# A nanobody against a putative bacterial transcriptional regulator

Our target is a putative transcriptional regulator from bacteria, possibly just one domain of it. The site is a largely helical surface, with some neighboring loops, that mixes hydrophobic and charged side chains.

Here is the target: MKVTTKKWDASEYLDSPEMIHEYLQAAFAEGDSELLLAAIGNVAKARGMSEIARKTNLSRQNLYKALGPNGAPKFDTVKKVIEALGCKLAVM

And here is the starting nanobody: QWQLVESGGGLVQAGGSLRLSCTASGFRLKYYSVGWYRQTAGNEREWVALIDIPIIKKYADSVKGRFTISRDNAKNTVYLQMNSLKPEDTAVYYCTAERNDLDRDYKITYWGQGTPVTVSS

A model of the two together, with the target as the first chain:
Amino acid sequence: MKVTTKKWDASEYLDSPEMIHEYLQAAFAEGDSELLLAAIGNVAKARGMSEIARKTNLSRQNLYKALGPNGAPKFDTVKKVIEALGCKLAVM
Amino acid sequence: QWQLVESGGGLVQAGGSLRLSCTASGFRLKYYSVGWYRQTAGNEREWVALIDIPIIKKYADSVKGRFTISRDNAKNTVYLQMNSLKPEDTAVYYCTAERNDLDRDYKITYWGQGTPVTVSS
Repeated sequence: MKVTTKKWDASEYLDSPEMIHEYLQAAFAEGDSELLLAAIGNVAKARGMSEIARKTNLSRQNLYKALGPNGAPKFDTVKKVIEALGCKLAVM
Repeated sequence: QWQLVESGGGLVQAGGSLRLSCTASGFRLKYYSVGWYRQTAGNEREWVALIDIPIIKKYADSVKGRFTISRDNAKNTVYLQMNSLKPEDTAVYYCTAERNDLDRDYKITYWGQGTPVTVSS
């Protein structure tokens, strides 16, 4: 018997500002910078890397490299990307 | 050198439980989306469950409420707890781990070898 089921990827659940905010909040709470960078990259990919590059005024190549698994972006870059995703960094 | 190895499959009576394990070596699972798929004879693989960074868990409708996915980063292992098993759950279960490699603009994907599960009535 054949069973058909849905295939999930990040674009299916990272489709609203509220979901993006909750996702990034959880990533920050983990306290792991590599995990946080991976999570930011997943959101940027789901939103469209070209749009994020445009909003941050970064070249597309620099954005891909910065958010890749071996990326070591400057804090200013991380801040710009988070703001382009519709979020703001704050100390509580 | 990477490996992704499933274990914990076997024969179980309907209504019983099994816990499958998916352990990685050569890379850290905590940075990956980890999914379970299953395949019955003569059919395509079907998605069963997903655990994604940071804390997202998703399940196929056919297993919701019966299966629970979890991650133990210290053991570099993802678990699938399968409760209230039915004969329809009989399949080979495969673990997969995926991560965006934005530097190279593709998705890193690993698959395990599969672990067979048989649920008898």

Numbering runs sequentially along each chain. Every structure and binding effect we discuss is computed rather than measured. Each variant is built on, and compared with, the best design so far, which we call the template.

## The CDRs against the helices

We begin with Y31R/I53T/L102F, which underperforms badly in silico. In the template, binder Tyr31 hydrogen-bonds to target Asp32, binder Ile53 rests on target Leu35, Ala38 and Ala39, and binder Leu102 nestles among target Gly41, Lys45, Met49, Tyr64 and Leu67. The variant cannot be placed reliably on the target, so we cannot say which edit does the harm.

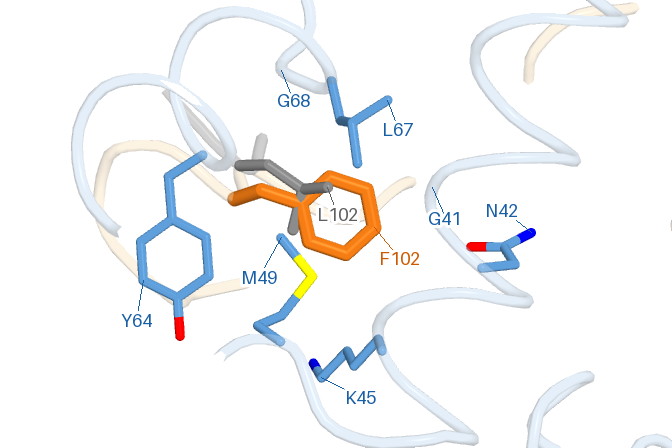
L102F near target Met49, Tyr64 and Leu67, with the old side chain gray, the new one orange and target residues blue. In every panel, a dashed line is a polar contact in that particular model; the discussion ignores those that don't recur across predictions.

P54L, in CDR2, is predicted to be beneficial and becomes the template. Proline touches target Tyr23, Ala26 and Ala27; leucine keeps these and also reaches Leu35. Fuller coverage of this hydrophobic patch probably helps, though nearby hydrogen bonds also shift, with binder Asp52 switching from target Tyr13 to Tyr23.

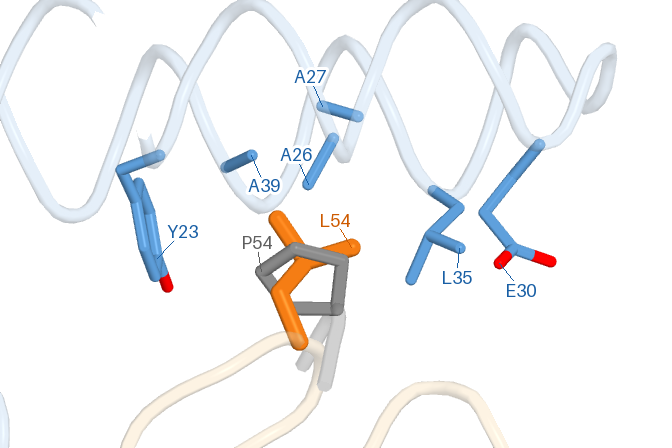
P54L beside target Tyr23, Ala26, Ala27 and Leu35.

The calculation strongly disfavors Y31D/I53M/I55W. Binder Asp31 gives up tyrosine's hydrogen bond and packing, and puts a negative charge near target Glu34. Methionine keeps isoleucine's partners, but tryptophan loses the contacts with target Glu22 and Tyr23. Repulsion and lost packing are plausible causes that we cannot separate.

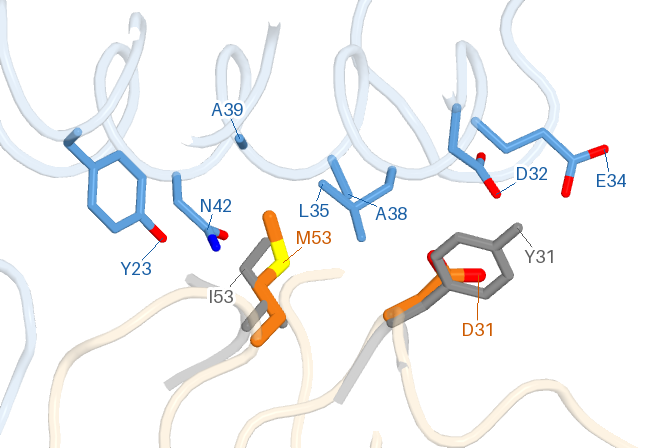
I53M and Y31D near target Asp32, Glu34, Leu35 and Ala38.

## CDR3 and the region around target Trp8

With N100P, we expect a weaker binder. The asparagine in CDR3 hydrogen-bonds to target Asn42 and Lys45, whereas proline only grazes Asn42 and Pro69. Proline has no polar side chain and restricts the backbone, which may also explain why neighboring binder Asp101 leaves target Pro69.

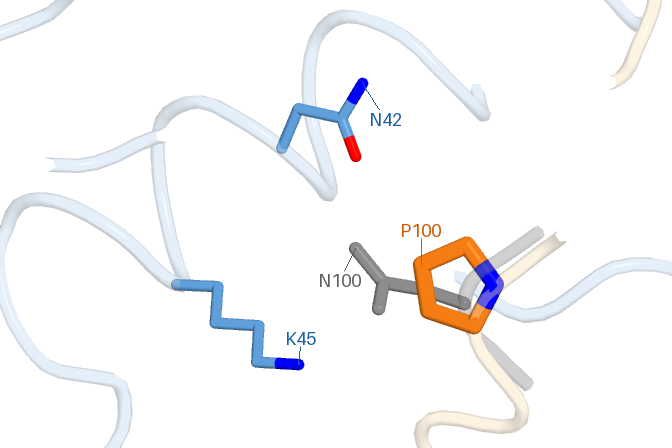
N100P beside target Asn42 and Lys45.

S33A, in CDR1, is predicted to be neutral. Neither serine nor alanine makes a consistent contact with the target here, and the template keeps its serine.

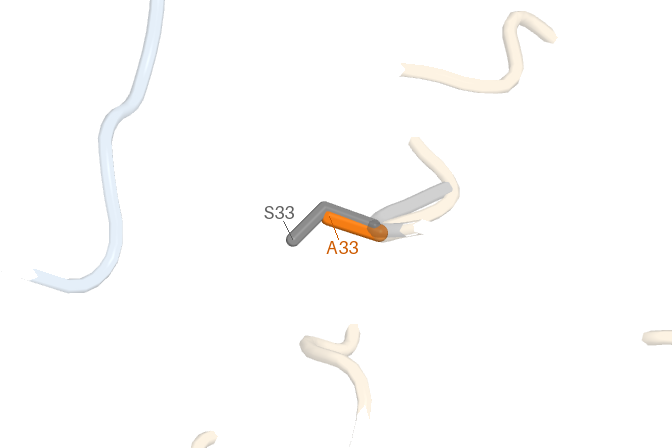
S33A, with no target residue close enough to be drawn.

D103E/Y106S/K107I outperforms the template in silico, and we carry all three CDR3 edits forward. Binder Glu103 stays against target Lys65 and adds a backbone-to-backbone hydrogen bond with target Tyr64. Binder position 106 has no lasting contact before or after. Replacing binder Lys107 sacrifices a salt bridge to target Asp9 but removes a positive charge near target Lys7, and the isoleucine just brushes target Lys45. Less repulsion or better loop seating could contribute, but no edit is tested alone.

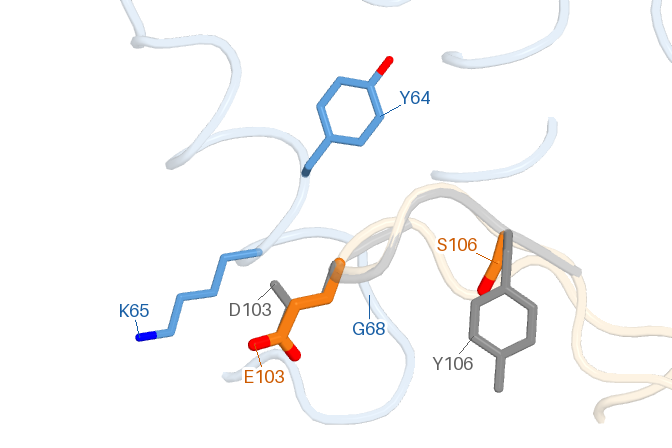
D103E and Y106S, with target Tyr64, Lys65 and Gly68.

On this template we try S33A again, and the calculation favors it, so it stays. Where serine has no steady partner, alanine now lies against target Trp8. Binder Leu50 and Asp52 also gain contacts with target Tyr13, and framework Arg45 forms a backbone hydrogen bond with target Thr4. A methyl group suits an aromatic ring, but apparently it pays off only in the setting of the edited CDR3.

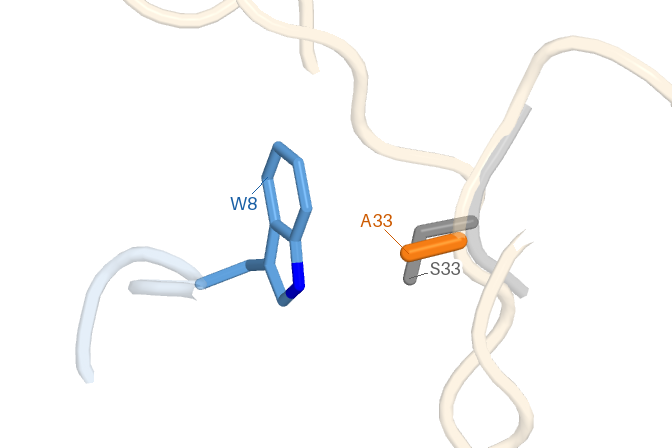
S33A beside target Trp8.

## CDR3 near target Pro69, CDR2 near target Tyr23

R99Y is predicted to be strongly deleterious. Both side chains contact target Pro69, but only arginine forms a salt bridge with target Glu34. Losing that charge pair is the likely cause, and binder Ala33 also comes away from target Trp8.

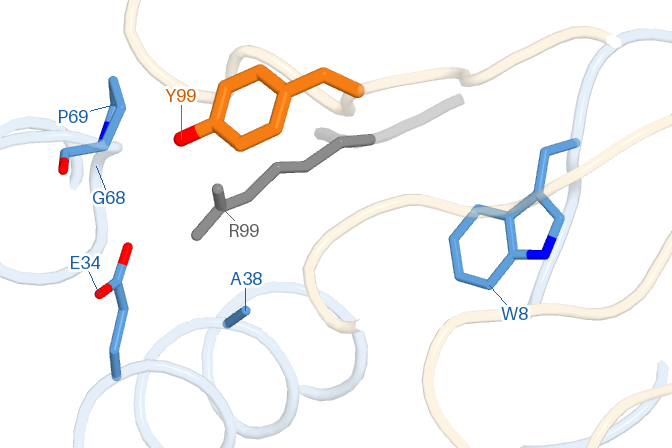
R99Y near target Glu34, Ala38 and Pro69.

L54I underperforms in silico. Isoleucine keeps leucine's partners and even adds target Ala39, yet binder Asp52 loses target Tyr13 and binder Ala33 loses target Trp8. Branching closer to the backbone may shift how the loops sit.

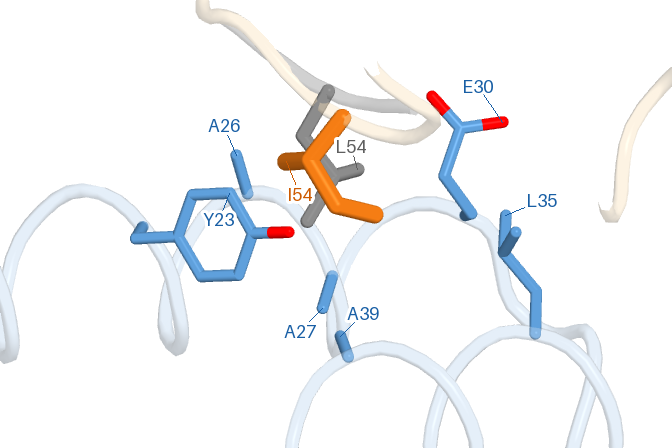
L54I among target Tyr23, Ala26, Ala27, Leu35 and Ala39.

By the model, I108F is much less likely to bind. The isoleucine in CDR3 has no stable target contact, and phenylalanine only skims target Pro69. Meanwhile, binder Leu50 and Asp52 lose contacts with target Tyr13. The bulky ring might disturb the loop, but the local contacts do not explain so large an effect.

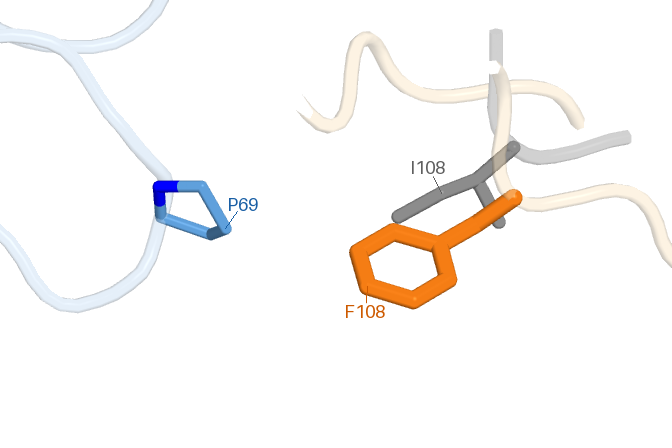
I108F near target Pro69.

I55V makes little difference to the calculation, so we keep isoleucine. It leans on target Glu22 and Tyr23, while the shorter valine scarcely reaches Glu22 and Ala26. Close packing at this CDR2 position seems dispensable.

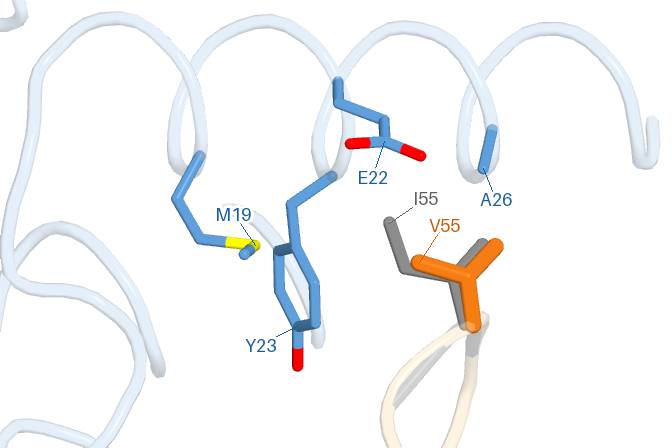
I55V beside target Glu22, Tyr23 and Ala26.

N100M/L102I/D105W is expected to be a far weaker binder. Methionine trades the hydrogen bond to target Asn42 for packing, isoleucine keeps leucine's partners except target Lys45, and tryptophan lies against that lysine where aspartate formed a salt bridge. The edits come together, but they suggest that hydrophobic contact is a poor substitute for polar pairing here.

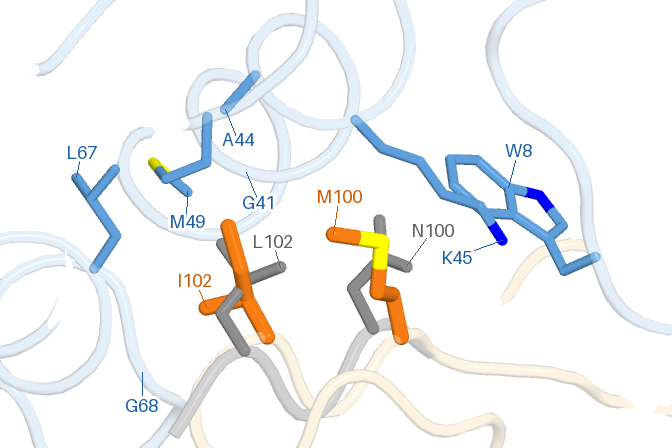
L102I and N100M among target Trp8, Gly41, Lys45, Met49 and Leu67.

## CDR1 and CDR2 around target Leu35

I53N comes out neutral in the prediction and is not adopted. Asparagine retains target Leu35, lets go of Ala38 and Ala39, and hydrogen-bonds to target Tyr23. The new bond may offset the lost packing.

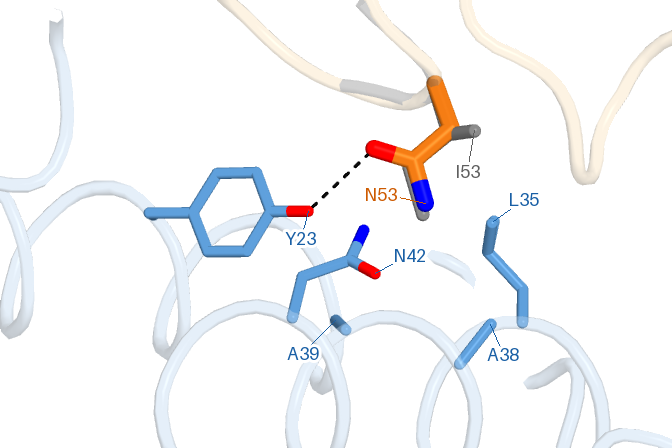
I53N near target Tyr23, Leu35, Ala38 and Ala39.

L54K/I55V/T109E roughly matches the template in silico, so nothing carries forward. Lysine abandons leucine's hydrophobic patch and only grazes target Glu30. Valine contacts target Tyr23 and Ala26, and binder position 109 remains at the fringe of target Lys7. Notice that binder Ile53 moves from target Leu35 and Ala38 onto Tyr23 and Ala26, perhaps covering for the missing leucine.

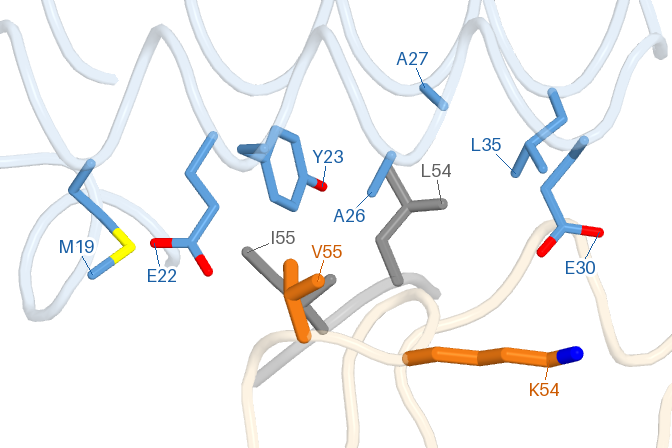
L54K and I55V near target Tyr23, Ala26, Glu30 and Leu35.

L54F is disfavored by the calculation. The ring keeps leucine's contacts and extends to target Glu30 and Ala39, but binder Asp52 loses its hydrogen bonds to target Tyr13 and Tyr23. As with isoleucine here, extra contact seems to come at a neighbor's expense.

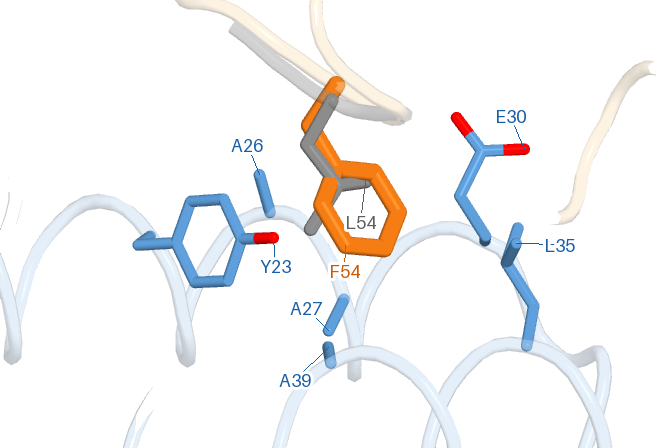
L54F among target Tyr23, Ala27, Glu30, Leu35 and Ala39.

For Y31P, predicted binding is about unchanged, and the template stands. Proline keeps target Glu34 but loses tyrosine's hold on Asp32 and Leu35. New salt bridges may compensate: binder Arg28 pairs with target Asp32 and Glu34, and binder Lys30 with target Glu30.

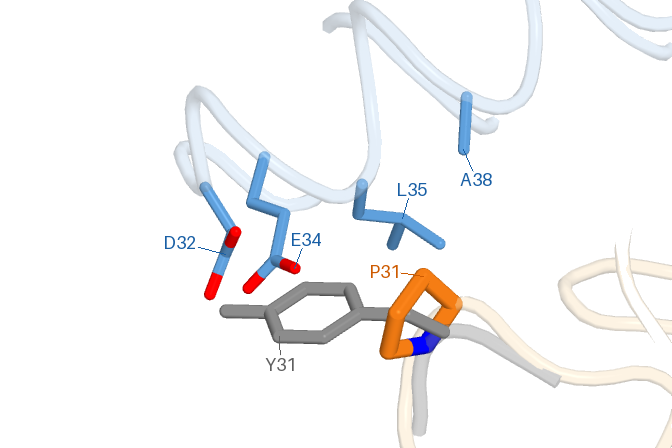
Y31P beside target Asp32, Glu34 and Leu35.

The calculation neither favors nor disfavors I53L, and isoleucine stays. Leucine holds target Leu35 without Ala38 or Ala39, which suggests those alanine contacts are optional.

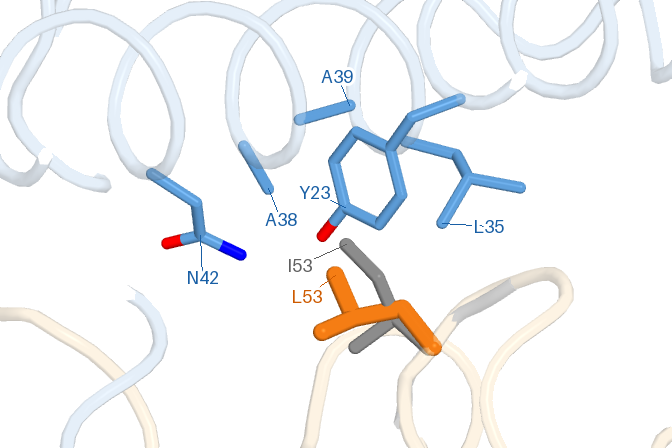
I53L near target Leu35, Ala38 and Ala39.

## The whole interface

The best design overall carries S33A/P54L/D103E/Y106S/K107I. It is expected to be a much stronger binder than the start, and its interface is predicted with confidence.

Here is its sequence: QWQLVESGGGLVQAGGSLRLSCTASGFRLKYYAVGWYRQTAGNEREWVALIDILIIKKYADSVKGRFTISRDNAKNTVYLQMNSLKPEDTAVYYCTAERNDLERDSIITYWGQGTPVTVSS

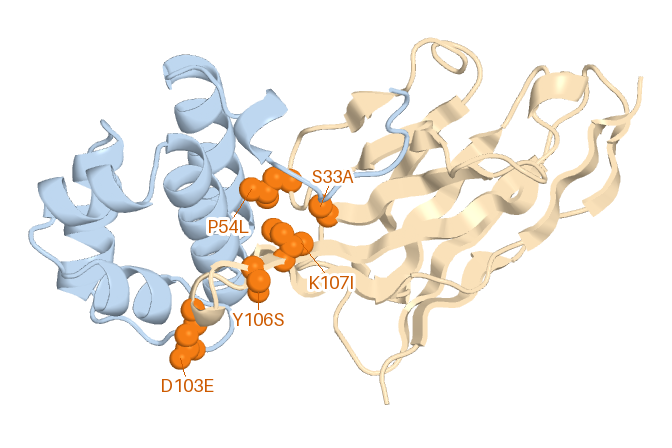
The final complex, with the target pale blue, the binder pale orange and side chains that differ from the start as orange spheres.

So what does this target want? In CDR2, the predictions favor leucine at 54 on the patch around target Tyr23 and Leu35, with binder Asp52 hydrogen-bonding to target Tyr13 and Tyr23. In CDR3, they favor polar partners: Arg99 for target Glu34, Asn100 for target Asn42 and, less certainly, Asp105 for target Lys45. Binder Leu102 occupies the hydrophobic site by target Met49 and Tyr64, though it is only tested alongside other edits. Binder Glu103, Ser106 and Ile107 are favored as a set, and with them a small alanine at 33 against target Trp8.

Binder positions 31, 53 and 55 tolerate some change. The predictions argue against isoleucine or phenylalanine at 54, tyrosine at 99, proline at 100, phenylalanine at 108 and, more tentatively, an acidic residue facing target Glu34. They favor added hydrophobic contact where the surrounding polar network can accommodate it.